Substitutions in an antibody Fv against a DUF4268 protein

A loop histidine, lying among glutamates and leucines, marked the site studied on a DUF4268 domain-containing protein from Chryseobacterium. All structures and outcomes here were computational predictions, and none came from an assay.

Target sequence, possibly a single domain: MSYKFKKISYSAPNIEPLWQYGVEVSDKTISALEHIESWSWTSEEVQNMLDEINSITNKDFEYSVEVGHLLIVADKEETHLFNLLNREQKKADIIWSTEKFVQFLKDFKDFLQKNGR

Starting Fv: VH: DVQLQESGPSLVKPSQTLSLTCSVTGDSINIYAWSWIRKFPGNRLEYMGFVANGDRTGYNPSLKSRISITRDTSKNQYYLDLNSVTTEDTATYYCANGLLDYWGQGTLVTVSA VL: DIVLTQSPATLSVTPGNSVSLSCRASQSVGKRLHWYQQKSHESPRLLIKYATTRDSGIPSRFSGSGSGTDFTLSINSVETEDFGMYFCQQDVQKNLTFGGGTKLEIK

A model of the two together, with the target as the first chain:
């Protein structure tokens, strides 16, 4: 298993934790996947992404996480993930089959639901 | 290379709506997030909010129901509307991308009777 | 809101000397702390992202350190072009906030 879903807390004394949802990566070749971490994930948002990917015709699915830390671009065959913090790099940091990315999203949705999201 | 340019009025009267346009060249706004930031006299920066793909938004709570950030992907522009302005809204307004590494030149908006 | 407190408010330095600018967060921001430079009549310029990573084209005399609540921007051998305002910024939550800034000026 090259990654695990996790709930990430940002906290200080006497302050309620801020929770974000994302992944912890053990395989450095996919370290860009950690930029999926966001304050705004809900299972509904992930389901909307799944629905859009399922309806791809001749226009790519495109999605920017948060304020653009990770860009997701998918066609029917391949999904490209870009770490936009490395703007000078012109190729994707991760290339998965769209089938693999869809499974990732289904698993992420399940994780979010288990955490009340 | 992405370039952003603010446009709109430099003078707005109290109680009116401040409306600004950011024109983006060098890339499509369709798939990214786009922000508005303002700088008050005295060099204080305030993040106002963003609009992203699917018209998703996030707003500074202090601006609550006064702010609206929208986009028109056919014109490659996004917009700021700030309702019910007061003299405290006098600032230089910047558009920027979501990561805040590309900024417009800024436009000074003065709110005065 | 996450409050970022920068110190000192003003820092006077002779070109060629080195300086450190402090940013302290009211709660942990992990490494999601970024540094900007703004010179007179210019827009802010990203210097350091994720506490320690220089943005493309930023001279190596700029470096960042820290995590959690305490962060430092260091400028080794300050050049005359470095004078201006410096801001830290966090993006841990939807309401991004900036520090109050440090003015770097010639001594």
């Amino acid at each position: 298993m090259s990654y695990k879903f996790k709930k990430i807390s940002y906290s200080a004394p006497n302050i309620e934790p801020l929770w974000q949802y994302g992944v912890e990566v053990s395989d450095k070749t996919i370290s860009a996947l950690e930029h999926i971490e966001s304050w705004s994930w809900t299972s509904e948002e992930v389901q909307n992404m799944l629905d859009e990917i399922n309806s791809i015709t001749n226009k790519d699915f495109e999605y920017s996480v948060e304020v653009g830390h990770l860009l997701i671009v998918a066609d029917k065959e391949e999904t490209h993930l870009f770490n936009l913090l490395n703007r000078e790099q012109k190729k994707a940091d991760i290339i998965w089959s769209t089938e693999k990315f869809v499974q990732f999203l289904k698993d992420f949705k399940d994780f979010l639901q288990k955490n009340g999201r | 290379d992405v370039q952003l340019q603010e446009s709109g009025p430099s003078l707005v009267k109290p109680s009116q709506t401040l409306s600004l346009t950011c024109s983006v060249t060098g890339d499509s706004i369709n798939i990214y997030a786009w922000s508005w930031i303002r700088k008050f006299p005295g060099n204080r920066l305030e993040y106002m909010g963003f609009v992203a793909n699917g018209d998703r938004t996030g707003y500074n709570p202090s601006l609550k129901s006064r702010i609206s950030i929208t986009r028109d992907t056919s014109k490659n522009q996004y917009y700021l509307d700030l309702n019910s302005v007061t003299t405290e809204d006098t600032a230089t307004y910047y558009c920027a991308n979501g990561l805040l590494d590309y900024w417009g030149q800024g436009t000074l908006v003065t709110v005065s009777a | 809101d996450i409050v970022l407190t920068q110190s000192p408010a003003t820092l006077s330095v002779t070109p060629g000397n080195s300086v450190s600018l402090s940013c302290r967060a009211s709660q942990s921001v992990g490494k999601r702390l970024h540094w900007y430079q703004q010179k007179s009549h210019e827009s802010p310029r990203l210097l350091i992202k994720y506490a320690t990573t220089r943005d493309s084209g930023i001279p190596s005399r700029f470096s960042g350190s820290g995590s959690g609540t305490d962060f430092t921007l260091s400028i080794n051998s300050v050049e005359t072009e470095d004078f201006g305002m410096y801001f830290c910024q966090q993006d841990v939550q939807k309401n991004l906030t900036f520090g109050g800034g440090t003015k770097l000026e010639i001594k």

Numbering is sequential along each chain rather than by an antibody scheme. Residues labelled VH or VL belong to the binder, and all others to the target. Each mutant was made from, and compared with, the best design so far, called the template.

The first mutant had tryptophan in place of VH Arg56, glutamate in place of VH Asn97, phenylalanine in place of VL Ser28 and methionine in place of VL Arg32. Predicted binding was far weaker, and no reliable complex emerged. VH Arg56 in CDR-H2 had paired with Glu45, and VL Arg32 in CDR-L1 with Glu37 and Glu66. VL Ser28 had bonded backbone to backbone with Ser11, while VH Asn97 had no steady partner. Losing positive charge against an acidic surface may have hurt, but no single substitution could be blamed.

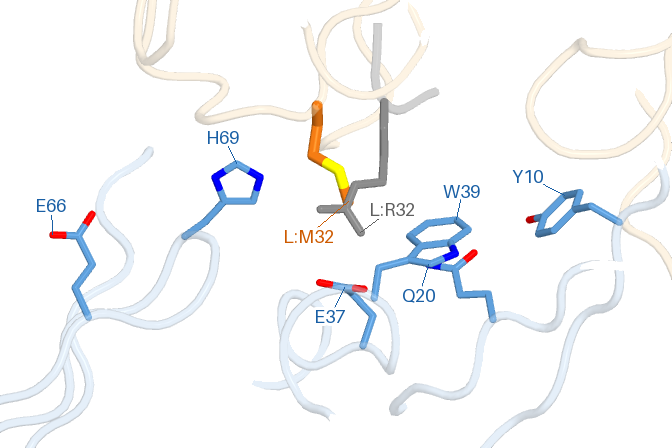
Methionine in place of VL Arg32 near Gln20, Glu37 and Glu66, with the old side chain gray, the new one orange and target residues blue. Throughout, dashed lines are the polar contacts of just the one model drawn; only those that persist from model to model count as bonds in the text.

With serine in place of VL Asp91, in CDR-L3, the Fv was far less likely to bind, by the model. The aspartate had hydrogen-bonded to His69, and the mutant could not be placed with confidence. In these surroundings the shorter, uncharged serine apparently could not stand in for it.

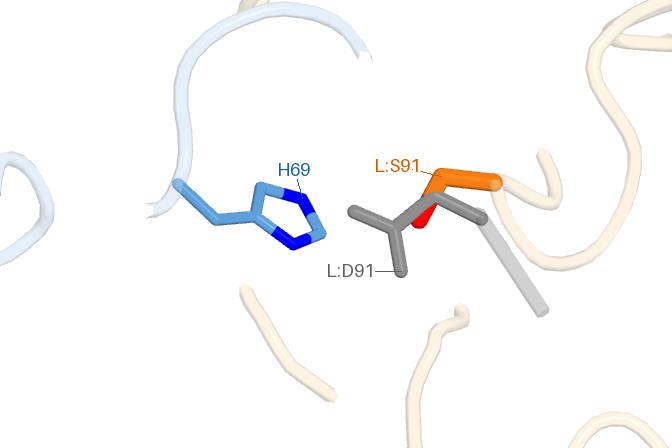
Serine in place of VL Asp91, beside His69.

Arginine in place of VH Gly54, in CDR-H2, made predicted binding stronger. Glycine had made no steady contact, whereas arginine formed a salt bridge with Glu52, bonded to the Glu62 backbone and lay against Tyr63. A long side chain seemed to reach unused surface. This mutant became the template.

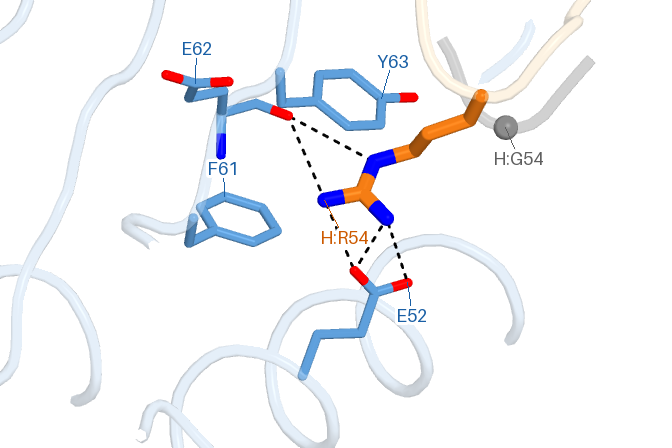
Arginine in place of VH Gly54, with Glu52, Glu62 and Tyr63.

The mutant with methionine in place of VH Phe50, also in CDR-H2, was predicted to bind more weakly. The ring had rested on Val67, but methionine met Glu66, whose salt bridge passed from VL Arg32 to VH Arg56. VH Leu99 also lost Leu85. A flexible chain probably supported the interface less well than a rigid ring, and phenylalanine stayed.

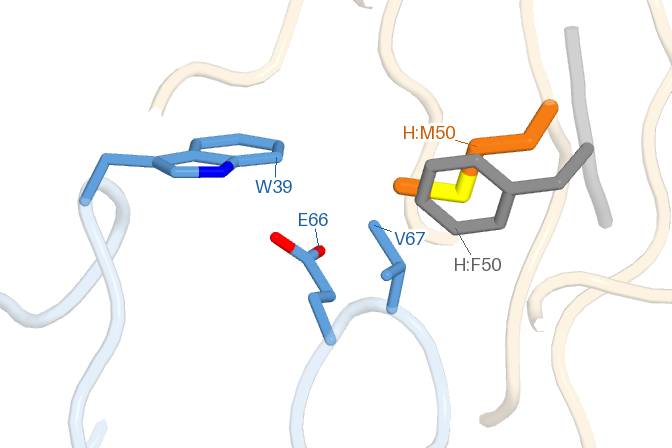
Methionine in place of VH Phe50, with Trp39, Glu66 and Val67.

Glycine in place of VL Ser28, in CDR-L1, left predicted binding about the same. Serine had touched Tyr10 and bonded through its backbone to Ser11, while glycine only grazed them. VL Tyr50 gained a hydrogen bond to His69, perhaps in compensation. The template was kept.

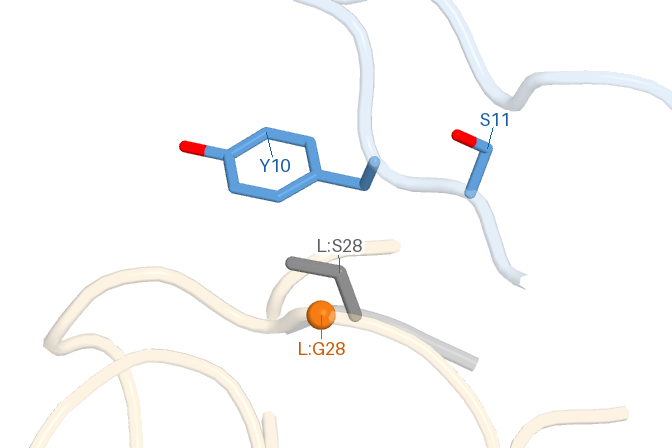
Glycine in place of VL Ser28, beside Tyr10 and Ser11.

Another mutant combined lysine in place of VH Arg54, phenylalanine in place of VH Leu99, asparagine in place of VL Arg32 and methionine in place of VL Val92. It was far less likely to bind, by the model, with no dependable placement. In the template, VH Leu99 of CDR-H3 nestled among Gly68, His69, Leu84 and Leu85, VL Val92 touched Tyr10, and both arginines paired with glutamates. Crowding or lost salt bridges could have been responsible.

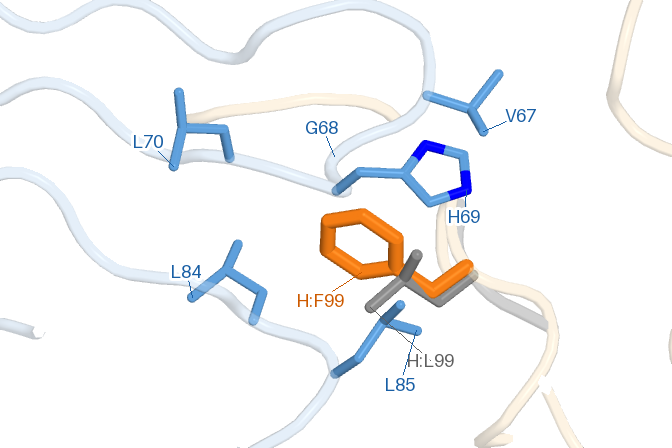
Phenylalanine in place of VH Leu99, laid onto the earlier design's pose, near His69, Leu84 and Leu85.

Arginine in place of VH Asp55, phenylalanine in place of both VH Leu99 and VL Val92, and tyrosine in place of VL Arg32 together gave far weaker predicted binding. Again the complex was unresolved. VH Asp55 had no steady contact to lose, but the rings all replaced contacting residues. VH Phe99 recurred here, making it suspect, though it was never tested alone.

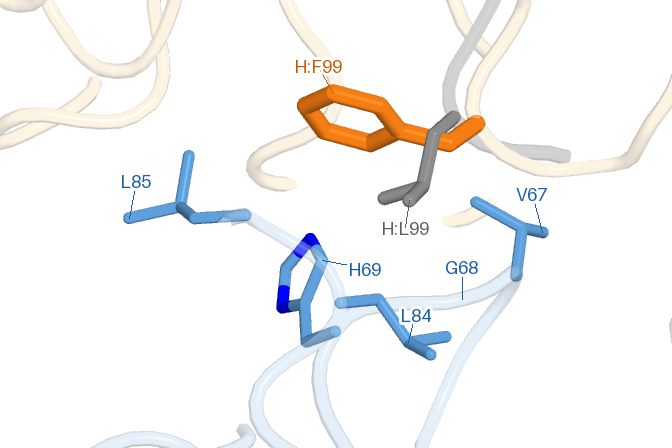
Phenylalanine in place of VH Leu99, with Gly68, His69, Leu84 and Leu85.

The next mutant had glycine in place of VL Ser28, tryptophan in place of VL Arg32, serine in place of VL Asp91 and isoleucine in place of VL Val92. It was predicted to bind far more tightly and became the template. VL Trp32 gave up the arginine's salt bridges but spread across His35, Glu37, Ser38 and His69, hydrogen-bonding to Glu37. VL Ser91 bonded to His69, VL Ile92 lay against Tyr10 and Gln20, and VL Gly28 held Ser11 through its backbone. The Fv shifted, moving VH Ala33 from Val67 to Glu66.

Credit belonged to the combination, since VL Gly28 alone had been neutral and VL Ser91 alone very damaging. Possibly the aspartate had suited a neighbouring arginine, while serine suited the broad, uncharged indole.

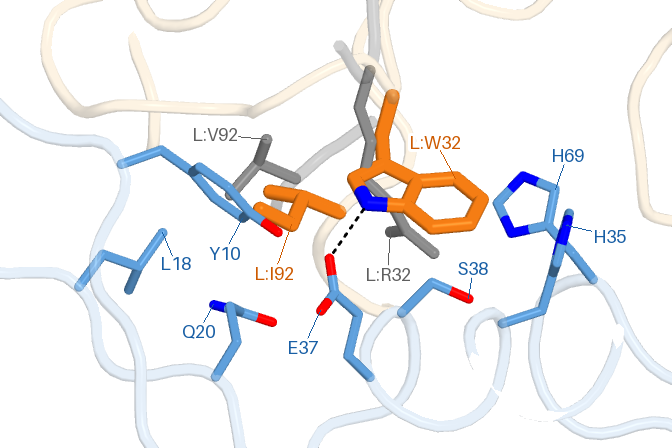
Tryptophan in place of VL Arg32 and isoleucine in place of VL Val92, with Tyr10, Gln20, His35, Glu37 and His69.

Predicted binding hardly changed with leucine in place of VH Asp101, in CDR-H3. The salt bridge to Arg87 gave way to contact with Leu85 and Arg87 and a backbone hydrogen bond to the latter. The exchange appeared even, and aspartate was retained.

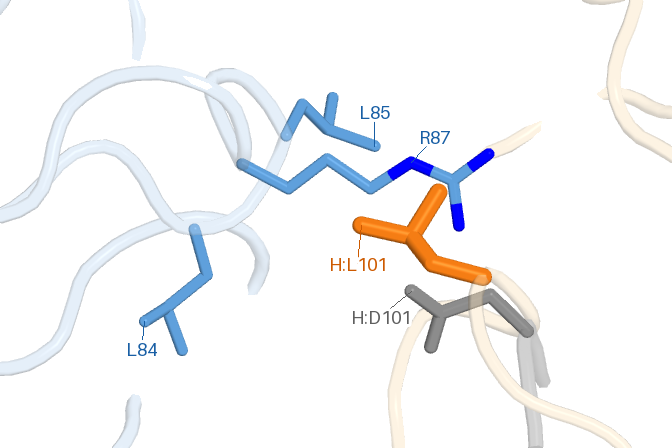
Leucine in place of VH Asp101, beside Leu85 and Arg87.

Leucine in place of VH Asn53, in CDR-H2, made the Fv far less likely to bind, by the model. Asparagine had hydrogen-bonded to Ser64, including its backbone, whereas leucine merely touched it. VH Arg54 lost its salt bridge, and distant CDR-L1 lost bonds to Ser11 and Glu16. The amide probably helped set the position of the whole Fv.

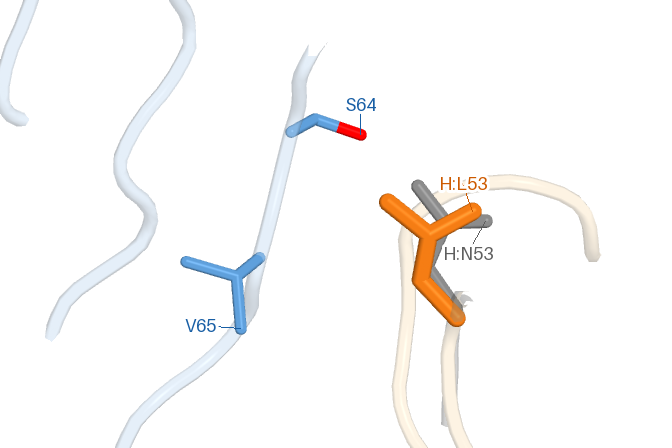
Leucine in place of VH Asn53, beside Ser64 and Val65.

Restoring valine in place of VL Ile92, in CDR-L3, left predicted binding far weaker. Valine still met Tyr10 and Gln20 and even added contacts with Leu18 and Ser40, but VL Gln27 lost Glu16, VL Gly28 lost Ser11 and VL Ile2 lost Leu18. Isoleucine's extra carbon therefore mattered in this template, perhaps by setting the spacing for CDR-L1.

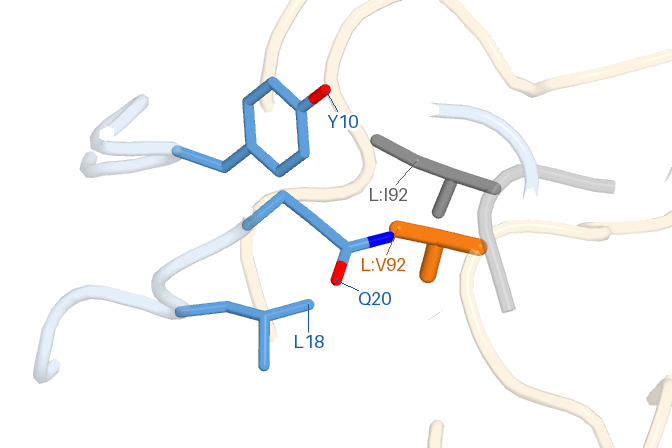
Valine in place of VL Ile92, with Tyr10, Leu18 and Gln20.

With threonine in place of VL Ile92, the mutant was predicted to bind far more weakly. It kept Gln20 and bonded through its backbone to Ser40, but left Tyr10, and the same CDR-L1 bonds disappeared. Threonine and valine are both shorter than isoleucine, suggesting that size counted.

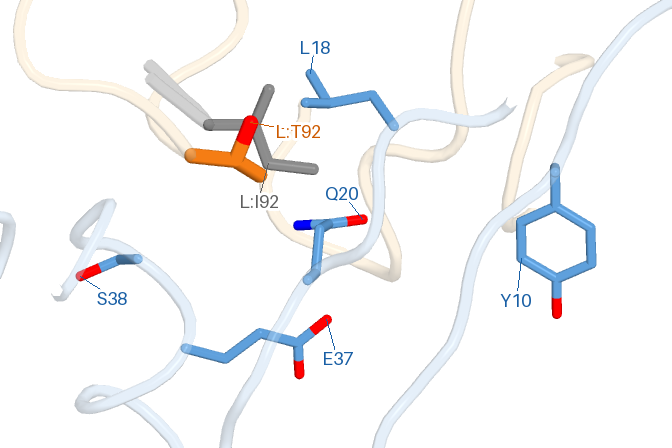
Threonine in place of VL Ile92, with Tyr10, Leu18 and Gln20.

Phenylalanine in place of VH Arg54 was about as likely to bind as the template, by the model. The ring stayed against Tyr63 but lost Glu52. The earlier gain over glycine may thus have owed more to covering Tyr63 than to charge. Arginine was kept.

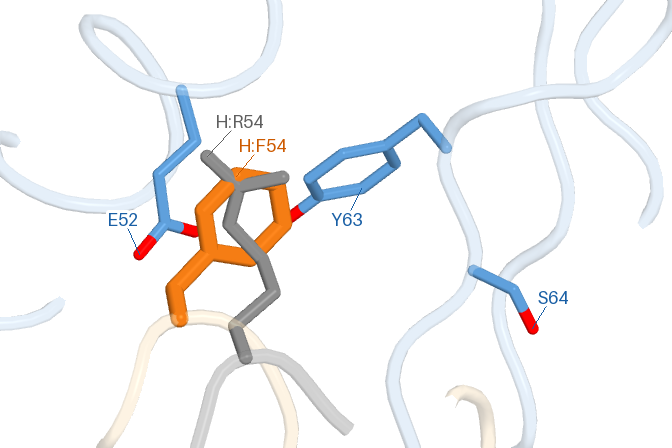
Phenylalanine in place of VH Arg54, with Glu52 and Tyr63.

Tyrosine in place of VH Asn53 weakened predicted binding. It touched Tyr63 and Ser64 and bonded to the Glu62 backbone, but the hydrogen bonds to Ser64 vanished and VH Arg54 left Tyr63. Its new polar contact might explain why it cost less than leucine. Asparagine remained.

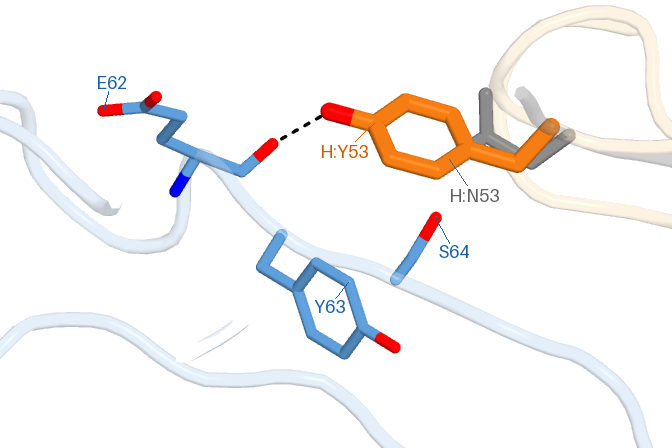
Tyrosine in place of VH Asn53, with Glu62, Tyr63 and Ser64.

When alanine stood in place of VL Gly30, in CDR-L1, predicted binding was far weaker. Glycine had only brushed Tyr10. Alanine pressed against it, and the loop's bonds to Ser11 and Glu16 were lost. Even a methyl group seemed too much, or the loop needed glycine's backbone freedom.

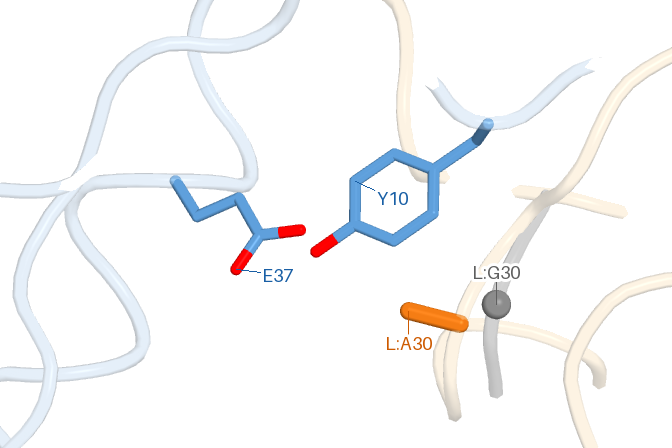
Alanine in place of VL Gly30, near Tyr10 and Glu37.

Isoleucine in place of VL Tyr50, in CDR-L2, was predicted to bind more tightly, and this mutant became the template. Tyrosine had leaned on Leu85, which isoleucine scarcely reached, so the contacts did not explain the gain.

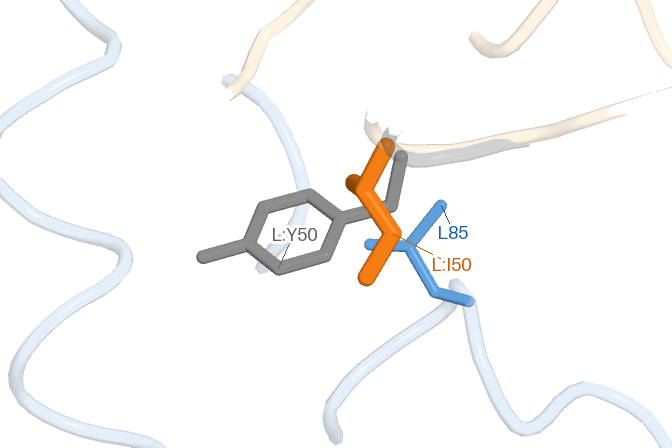
Isoleucine in place of VL Tyr50, beside Leu85.

Proline in place of VL Asp55, in CDR-L2, made no clear difference to predicted binding. The salt bridge to Arg87 went, as did the bond from VL Ser56 to Glu88, but VL Lys49 no longer sat close to Arg87. Relief of that repulsion may have offset the losses, and the template stood.

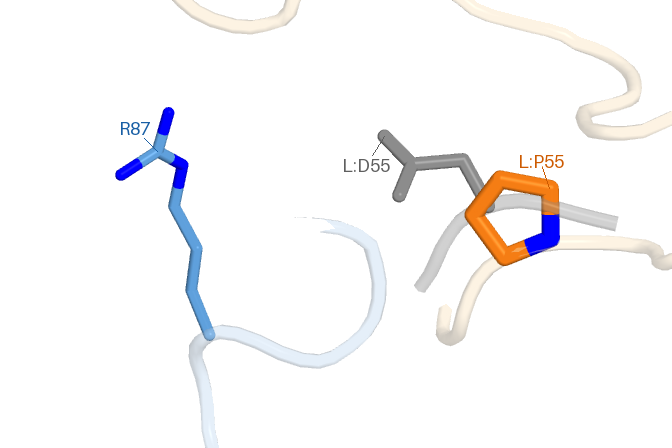
Proline in place of VL Asp55, beside Arg87.

The best design carried VH Arg54 with VL Gly28, Trp32, Ile50, Ser91 and Ile92. Its interface was modelled with confidence, and its predicted binding was far stronger than that of the starting Fv.

Final Fv: VH: DVQLQESGPSLVKPSQTLSLTCSVTGDSINIYAWSWIRKFPGNRLEYMGFVANRDRTGYNPSLKSRISITRDTSKNQYYLDLNSVTTEDTATYYCANGLLDYWGQGTLVTVSA VL: DIVLTQSPATLSVTPGNSVSLSCRASQGVGKWLHWYQQKSHESPRLLIKIATTRDSGIPSRFSGSGSGTDFTLSINSVETEDFGMYFCQQSIQKNLTFGGGTKLEIK

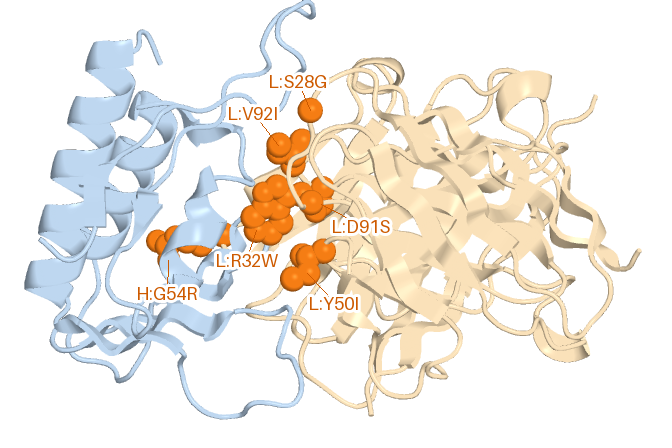
The final complex, with the target pale blue, the binder pale orange and side chains differing from the start as orange spheres.

For this target, the predictions favored tryptophan at VL 32 across His35, Glu37 and His69, together with a small hydrogen-bonding serine at VL 91 and isoleucine at VL 92 against Tyr10 and Gln20. They favored glycine at VL 30, a CDR-L1 backbone able to reach Ser11, and isoleucine over tyrosine at VL 50. In VH, they favored an asparagine amide at 53 for Ser64, a large side chain at 54 over Tyr63 and phenylalanine at 50, with leucine at 99 retained against Leu84 and Leu85.

Individual salt bridges to Glu52 or Arg87 appeared dispensable. The substitutions to avoid, by the model, were shorter side chains at VL 92, added bulk at VL 30, leucine or tyrosine at VH 53, methionine at VH 50, and serine at VL 91 without its accompanying changes.